The target was a CAP domain-containing protein from Aquabacterium, possibly a single domain of a longer chain. Its site was an exposed strand flanked by helices and loops.

Target sequence: MTQHRTSPLVVRSPVRRVVRRVVRRLGALLLAAALAPAVQAGADAAYADRVFAAINGYRQSQGLEPLRVSAALTALAAEHSAAMAGQHRPSHDGFAGRVERTSSSLCVENVAHNFQVPETVINGWRRVSTHHRNLLEPRVAFAGVAMNDRYVTFFACDLGE

Starting minibinder: MIKKKIKNFEIEFEPYFYPGPGGPPQFALGLRAINRAPPSEFTEEDKKERKEILKEFKKAEDEMWEKYKKELKEEE

Modelled complex:
């Protein structure tokens, strides 16, 4: 006498279906969480690019050469903008170390916080003598701009050729 | 604006905040440094002097930050 074997309830179990839904939702949440930092980084870079372009537009309007992007100065600016965001305040903290890492004889730095529109950062800096002179420093040739959580760093140096 | 000049470098610093008519207040800082010698020629005394000047700038930065924080609180 061979006993009838019923089909396993494996595929249609309500418990297994709920677990699969939860796992799929958790997987989607983890994927969405992984994408959010990349989207934010792209928006921060786009903001920074607009600030950089506004600086160069202003420099050229004043008869100066446009600044060139430096990956090294951009990394230093990004590091500083992230540090300010982590401390929840604008600062020039670490400036001496940034200068030493460039081996430059001249560096200038502007910082800004809470400018919603990137181009208006230039208007703010133009109102203040030292900030304005930093935008128009003829002896710097390379710069980096970075933004993190509305903290903007412009860092420019004369860098060797 | 705060400006210091010594043998091997010159530093200028200027903190400012905008009280923000038509929007939230904004804050801005500017710092410039001129090394009159290559960094490899900076003595430990040069580095110490620069550090002390930057501490004075930090004090001025902190004072302006307190004004800015007050404006942010009043906007809330």
């Amino acid at each position: 006498m061979t006993q009838h074997r019923t089909s396993p309830l494996v595929v249609r179990s309500p418990v297994r279906r709920v677990v699969r839904r939860v796992v799929r939702r958790l997987g989607a949440l983890l994927l969405a969480a992984a994408l959010a930092p990349a989207v934010q980084a792209g928006a921060d870079a786009a903001y920074a690019d607009r600030v950089f372009a506004a600086i160069n537009g202003y420099r050229q309007s004043q008869g100066l050469e446009p600044l060139r992007v430096s990956a090294a100065l951009t990394a230093l600016a990004a590091e500083h903008s992230a540090a300010m965001a982590g401390q929840h305040r604008p600062s020039h903290d670490g400036f001496a170390g940034r200068v030493e890492r460039t081996s430059s004889s001249l560096c200038v730095e502007n910082v800004a916080h809470n400018f919603q529109v990137p181009e208006t950062v230039i208007n703010g800096w133009r109102r203040v003598s030292t900030h304005h002179r930093n935008l128009l420093e003829p002896r710097v040739a390379f710069a980096g701009v970075a933004m993190n959580d509305r903290y903007v760093t412009f860092f420019a140096c004369d860098l060797g050729e | 604006m705060i400006k210091k000049k010594i043998k091997n470098f010159e530093i200028e610093f200027e903190p400012y905040f905008y009280p923000g008519p038509g929007g939230p207040p904004q804050f801005a800082l500017g710092l410039r440094a001129i090394n009159r010698a290559p960094p490899s020629e900076f003595t430990e005394e040069d580095k110490k002097e620069r550090k002390e000047i930057l501490k004075e700038f930090k004090k001025a930065e902190d004072e302006m930050w307190e004004k800015y924080k007050k404006e942010l609180k009043e906007e809330e």

The binder's third strand paired with the target backbone from Ser105 to His113. Its second strand lay over the target's Val128 and Thr130, while its helix faced Arg89 through Glu100. All structures and binding effects described here were computed, not measured.

## Trial 1

Leu29Thr changed a binder strand residue packed against the target's Pro90, Ser91, His92 and Val111; Glu61Gln neutralized a helix residue salt-bridged to the target's Arg89. The variant was predicted to bind worse. Threonine hydrogen-bonded to His92 but no longer reached Pro90 or Ser91, and the salt bridge disappeared. Either loss could have mattered.

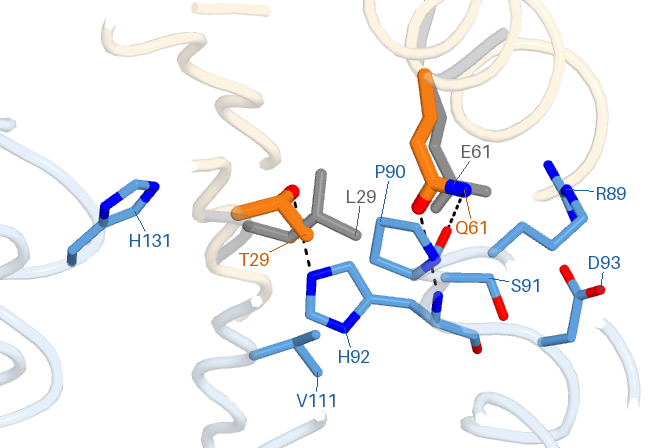
Leu29Thr and Glu61Gln near target Arg89, Pro90 and His92, with old side chains gray, new ones orange and target residues blue. Here and below, any dashes link polar atoms that lie close in one sampled model; the discussion ignores those that don't recur across predictions.

## Trial 2

Binder Arg32, salt-bridged to target Glu137, became lysine, and Ala33, backbone-paired with target Cys107, became proline. According to the model, this likely diminished binding. Lysine lost the bridge but stayed near the positive Arg133. Proline, which has no amide hydrogen to donate, lost the pairing, plausibly loosening the shared sheet.

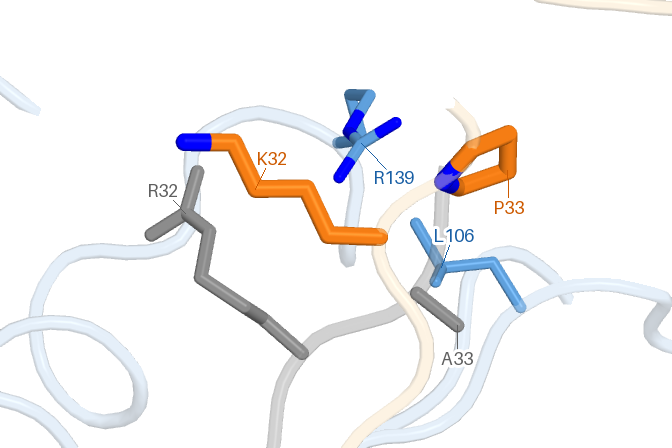
Arg32Lys and Ala33Pro near target Leu106 and Arg139, with the old binder laid onto the new pose.

## Trial 3

Phe27His replaced a ring resting on target Pro90, and Asp62Thr changed another partner of target Arg89. Predicted affinity sank below that of the starting design. His27 hydrogen-bonded to target His113, but binder Tyr68 lost its own bond there, and Thr62 only grazed Arg89. The new bond apparently did not repay those losses.

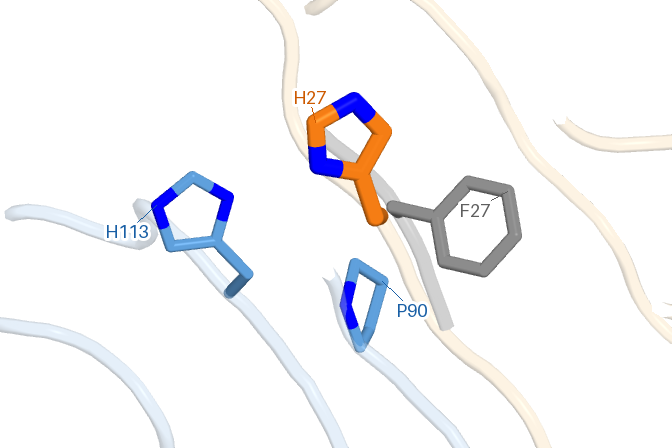
Phe27His beside target Pro90 and His113.

## Trial 4

Lys58Met removed a charge from the binder's helix that paired with target Asp93 but also sat near the positive Arg89. If made, this mutation would probably compromise binding. Methionine packed against His92 and Asp93, suggesting that the salt bridge was worth more than added packing and relief from repulsion.

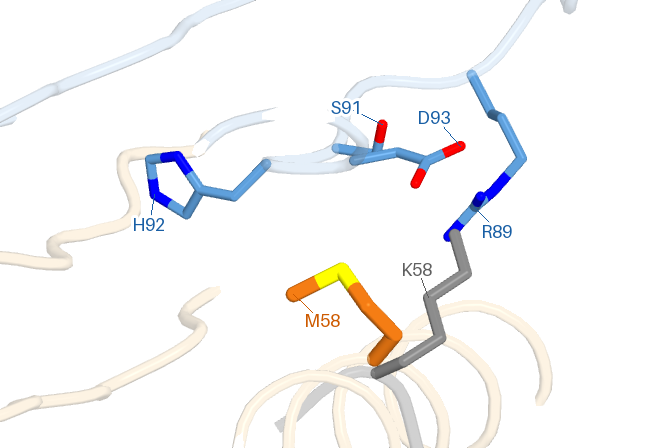
Lys58Met near target Arg89, His92 and Asp93.

## Trial 5

Phe27Met changed the binder residue that lay on target Pro90 and paired with the His113 backbone. This variant was predicted to bind far better and became the best design so far. Methionine kept both contacts, and binder Glu12 picked up target Thr130. A flexible, nonpolar chain may have fitted better than either ring, but the contacts did not explain so large a gain.

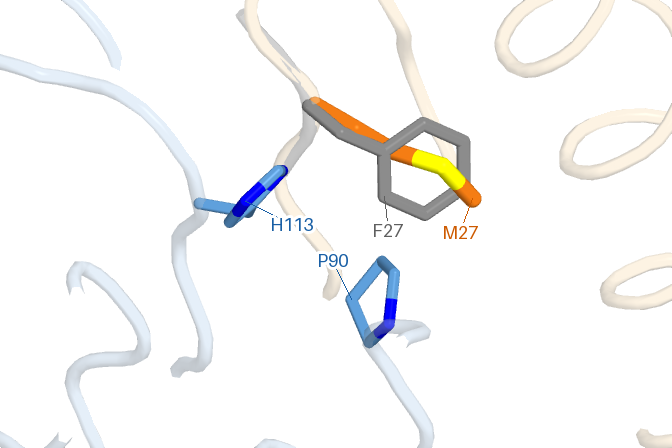
Phe27Met beside target Pro90 and His113.

## Trial 6

With Met27 in place, Lys58Val altered the binder's salt-bridge partner for target Asp93. The model indicated weaker binding. Valine made no lasting contact with the target. As with methionine, the likely cost was leaving Asp93 without this positive partner.

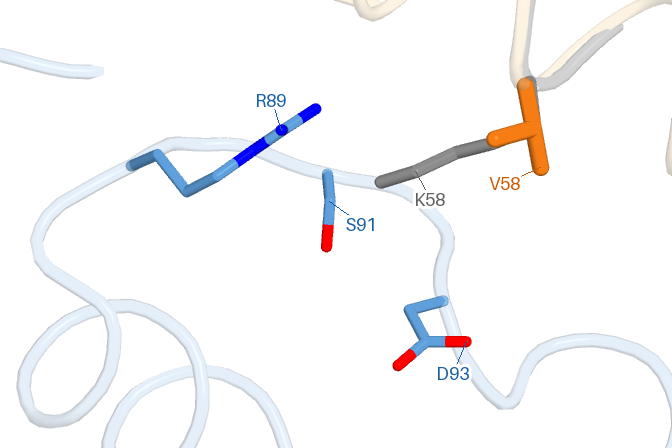
Lys58Val near target Arg89, Ser91 and Asp93.

## Trial 7

Tyr16Ala, Tyr18Asn, Pro25Val and Gln26Ser were made together. The tyrosines had covered the target's Val128, Phe115, Gly124 and Arg127, while Pro25 and Gln26 met its Asn114. Computed affinity fell below that of the best design so far. Ala16 still touched Val128 and Val25 kept its backbone bond, but Ser26 lost Asn114 and Asn18 disengaged. Losing the broad Tyr18 contact was a plausible cause, though it was not tested alone.

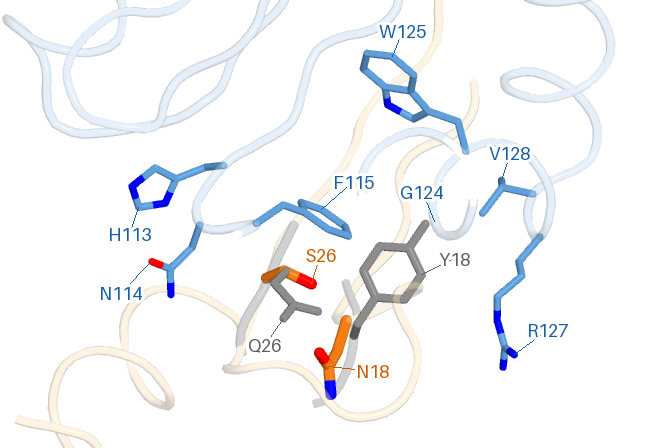
Tyr18Asn and Gln26Ser near target Asn114, Phe115, Gly124 and Arg127.

## Trial 8

Phe13Lys and Glu14Phe changed binder residues that packed on target His92 and hydrogen-bonded to Thr130, respectively. Lys58Gln and Glu61Met changed the partners of target Asp93 and Arg89. Together, these would probably impair binding severely. Lys13 lost contact, Phe14 packed without hydrogen bonding, and both salt bridges vanished, although Gln58 bonded to the His92 backbone. The added packing seemed a poor substitute for matched polar groups.

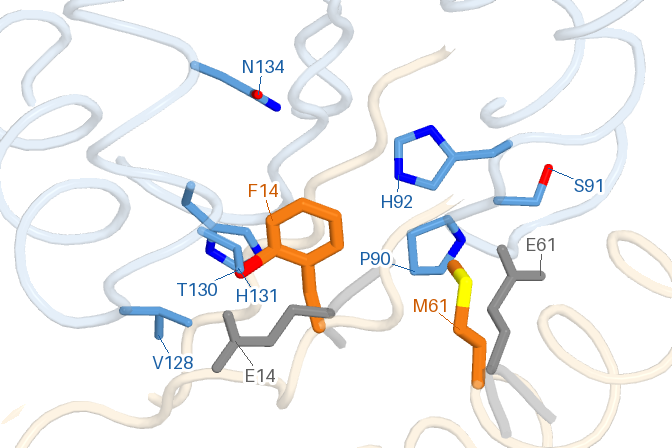
Glu14Phe and Glu61Met near target His92, Thr130 and His131.

## Trial 9

This trial combined Phe13Met, against target His92; Ala28Ser and Leu54Val, both at the margins of contact; and Glu61Tyr, opposite target Arg89. The variant was predicted to bind far worse. Met13 kept His92, Ser28 hydrogen-bonded to His131, and Val54 remained peripheral. Tyr61 packed along the Arg89 loop without a salt bridge, while binder Tyr68 left His113. Lost charge pairing and a crowded helix may both have contributed.

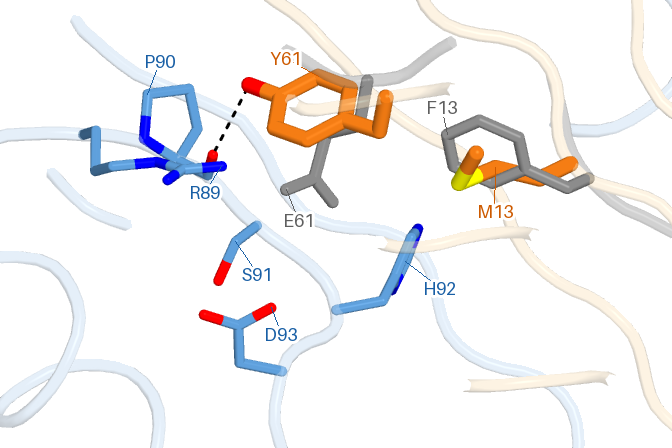
Glu61Tyr and Phe13Met near target Arg89, Pro90 and His92.

## Trial 10

Gly30Gln added a side chain where only the binder's backbone had met target His92 and His131. Leu31Ile reshaped its neighbor, which packed on His92 and Phe95. By the model's account, binding likely improved, and both mutations were carried forward. Gln30 lay against Thr130 and His131 and hydrogen-bonded to Asn134; Ile31 added packing on Glu109. Glutamine seemed to fill a polar gap, and isoleucine generally suits strands, but their contributions could not be separated.

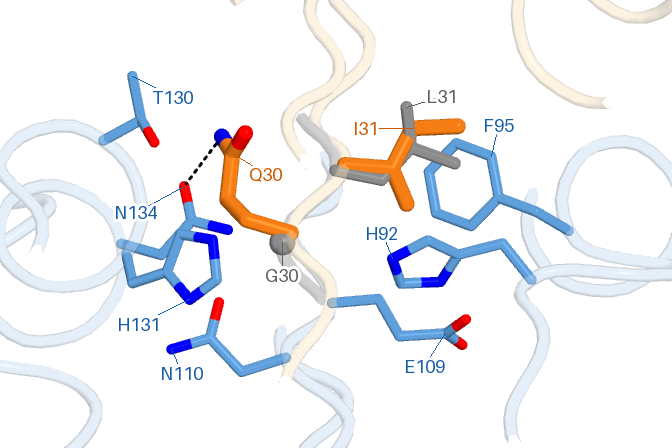
Leu31Ile and Gly30Gln near target Phe95, Glu109, His131 and Asn134.

## Trial 11

Asn35Ala shortened a binder residue at the end of the paired strand, which packed against target Ser105 and bonded to its backbone. Predicted affinity dropped below that of the best design so far. Alanine retained both interactions, so the contacts offered no explanation.

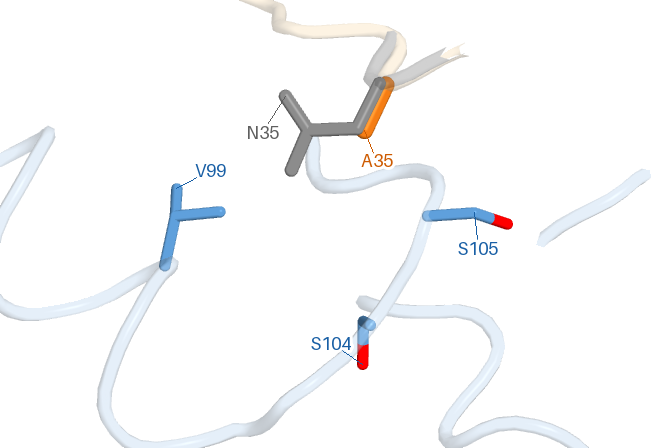
Asn35Ala near target Val99, Ser104 and Ser105.

## Trial 12

Gln26Gly and Gln30Gly removed binder side chains touching target Asn114 and Phe115, and Thr130, His131 and Asn134, respectively. Lys67Glu and Glu71Leu changed helix positions without steady target contacts. These mutations would probably weaken binding greatly. Gly26 barely reached the target, Gly30 kept only backbone bonds, and the helix positions stayed uninvolved. Besides losing packing, the glycines may have made the strand too flexible.

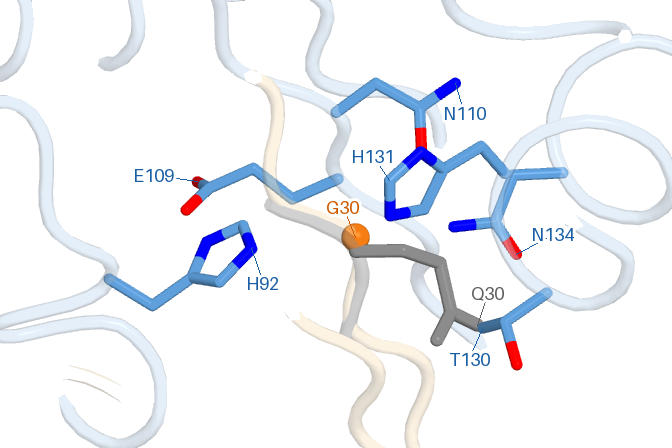
Gln30Gly near target Thr130, His131 and Asn134.

## Trial 13

Ala28Ile enlarged a binder residue that only brushed target Ala112, Trp125 and His131, and Pro39Phe changed a loop residue with no stable contact. With them came Asn35Ala, opposite target Ser105, and Trp65Tyr, against Arg89 and Pro90. The variant was predicted to bind better, and all four mutations were kept.

Ile28 filled a largely hydrophobic pocket formed by the target's Ala112, Phe115, Trp125, Val128 and His131. Phe39 packed against Val99, Leu106 and Cys107 and made a backbone bond with Ser104. Tyr65 added a hydrogen bond to the His88 backbone, while Ala35 kept only its backbone pairing. Burying more nonpolar surface was a likely benefit. Since Asn35Ala alone had been unfavorable, it may simply have been carried along.

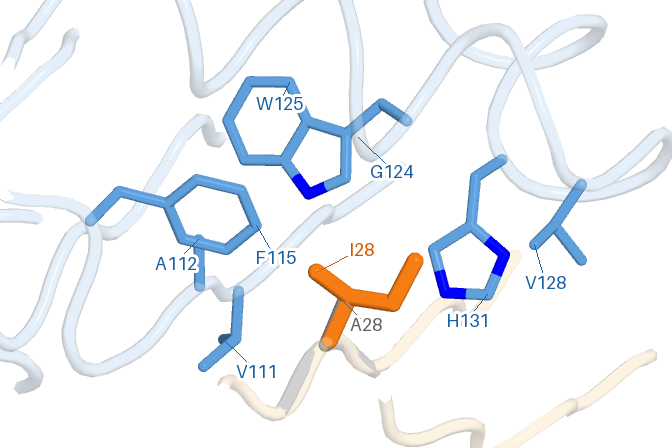
Ala28Ile among target Ala112, Phe115, Trp125, Val128 and His131.

## Trial 14

Pro25Val changed the binder loop residue just before the paired strand, whose backbone bonded to target Asn114. The model suggested that binding diminished. Valine kept the bond, but packing slipped elsewhere, including binder Glu14 on target Thr130. Proline's rigidity may have helped position the neighboring strands.

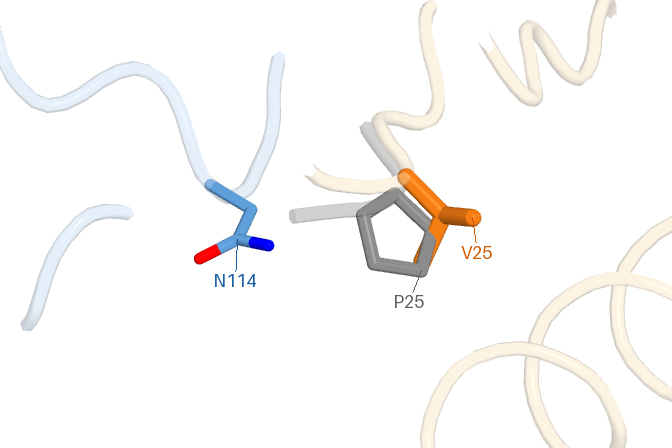
Pro25Val beside target Asn114.

## Trial 15

Gln26Ser shortened the binder side chain lying on target Asn114 and Phe115. Predicted affinity stayed about level with that of the best design so far, and the mutation was not kept. Serine touched both residues, suggesting that glutamine's full length was unnecessary.

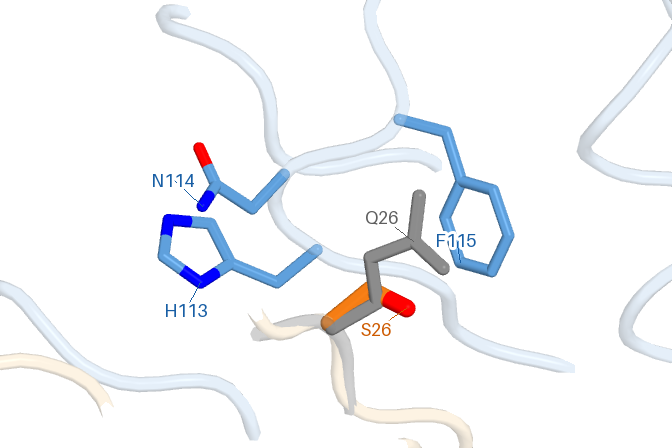
Gln26Ser near target His113, Asn114 and Phe115.

## Trial 16

Met27Arg, Leu29Tyr and Gln30Arg changed binder strand residues lying against the target's Pro90, His92 and Asn134, respectively. Lys47Arg altered a helix residue just within reach of target Glu100. This combination would probably damage binding severely. The model could not place the variant reliably, so its contacts were unknown. Extra bulk in the paired strand, and positive charge near the target's Arg89 and Arg133, were possible causes.

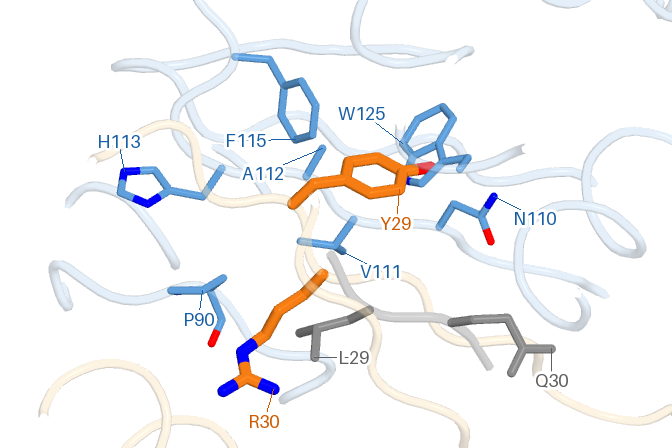
Leu29Tyr and Gln30Arg near target Pro90, Val111 and His113, with the variant laid onto the earlier design's pose.

## Trial 17

Pro25Val, opposite target Asn114, was paired with Ser40Lys, in a binder loop skimming target Glu100 and Thr102. The variant was predicted to bind about the same and was not adopted. Val25 kept its backbone bond, while Lys40 packed against and hydrogen-bonded to Ser103. That contact may have offset the penalty seen with Pro25Val alone.

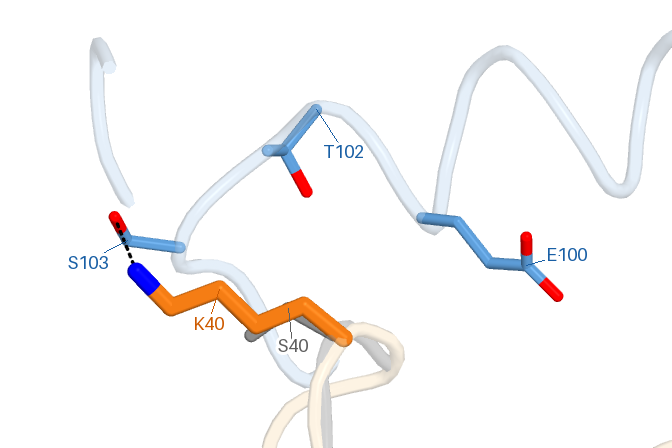
Ser40Lys near target Glu100, Thr102 and Ser103.

## The final design

The best design overall came from trial 13 and carried Phe27Met, Ala28Ile, Gly30Gln, Leu31Ile, Asn35Ala, Pro39Phe and Trp65Tyr. It was predicted to bind far better than the starting design, with a confidently modelled interface.

Final sequence: MIKKKIKNFEIEFEPYFYPGPGGPPQMILQIRAIARAPFSEFTEEDKKERKEILKEFKKAEDEMYEKYKKELKEEE

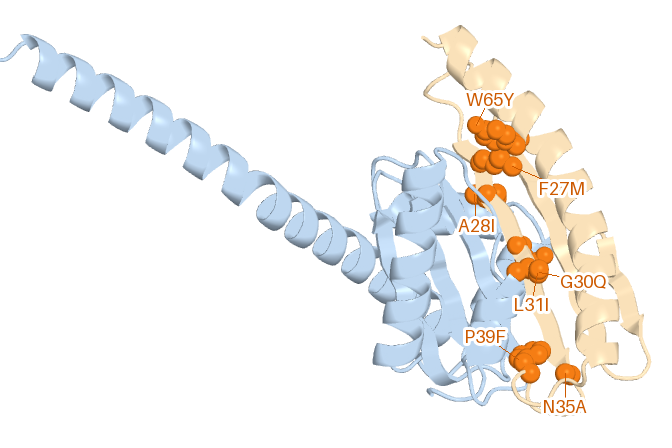
The final complex, with the target pale blue, the binder pale orange and the side chains that differ from the start as orange spheres.

## What the target wants

The predictions favored a binder strand paired with the target from Ser105 to His113, with nonpolar side chains fitted along it: methionine at 27 against Pro90, leucine at 29 against Val111, and isoleucine at 31 against Phe95. They also favored isoleucine at 28 in the Trp125 pocket, glutamine at 30 reaching Asn134, and phenylalanine at 39 beside Val99. Of these, only Met27 was tested alone.

Around that core, the preferred designs matched the target's charges, with binder Lys58 facing Asp93, Glu61 and Asp62 facing Arg89, and Arg32 facing Glu137. Binder Glu14 hydrogen-bonded to Thr130, Tyr18 covered Phe115, and Tyr65 lay along the Arg89 loop. Proline was preferred at 25, while 26 tolerated serine.

The predictions argued against trading the Lys58 salt bridge for a nonpolar side chain. Less certainly, because the mutations came in groups, they also disfavored neutralizing the partners of Arg89, shrinking Tyr18, and putting proline, glycines or bulky positive residues into the paired strand.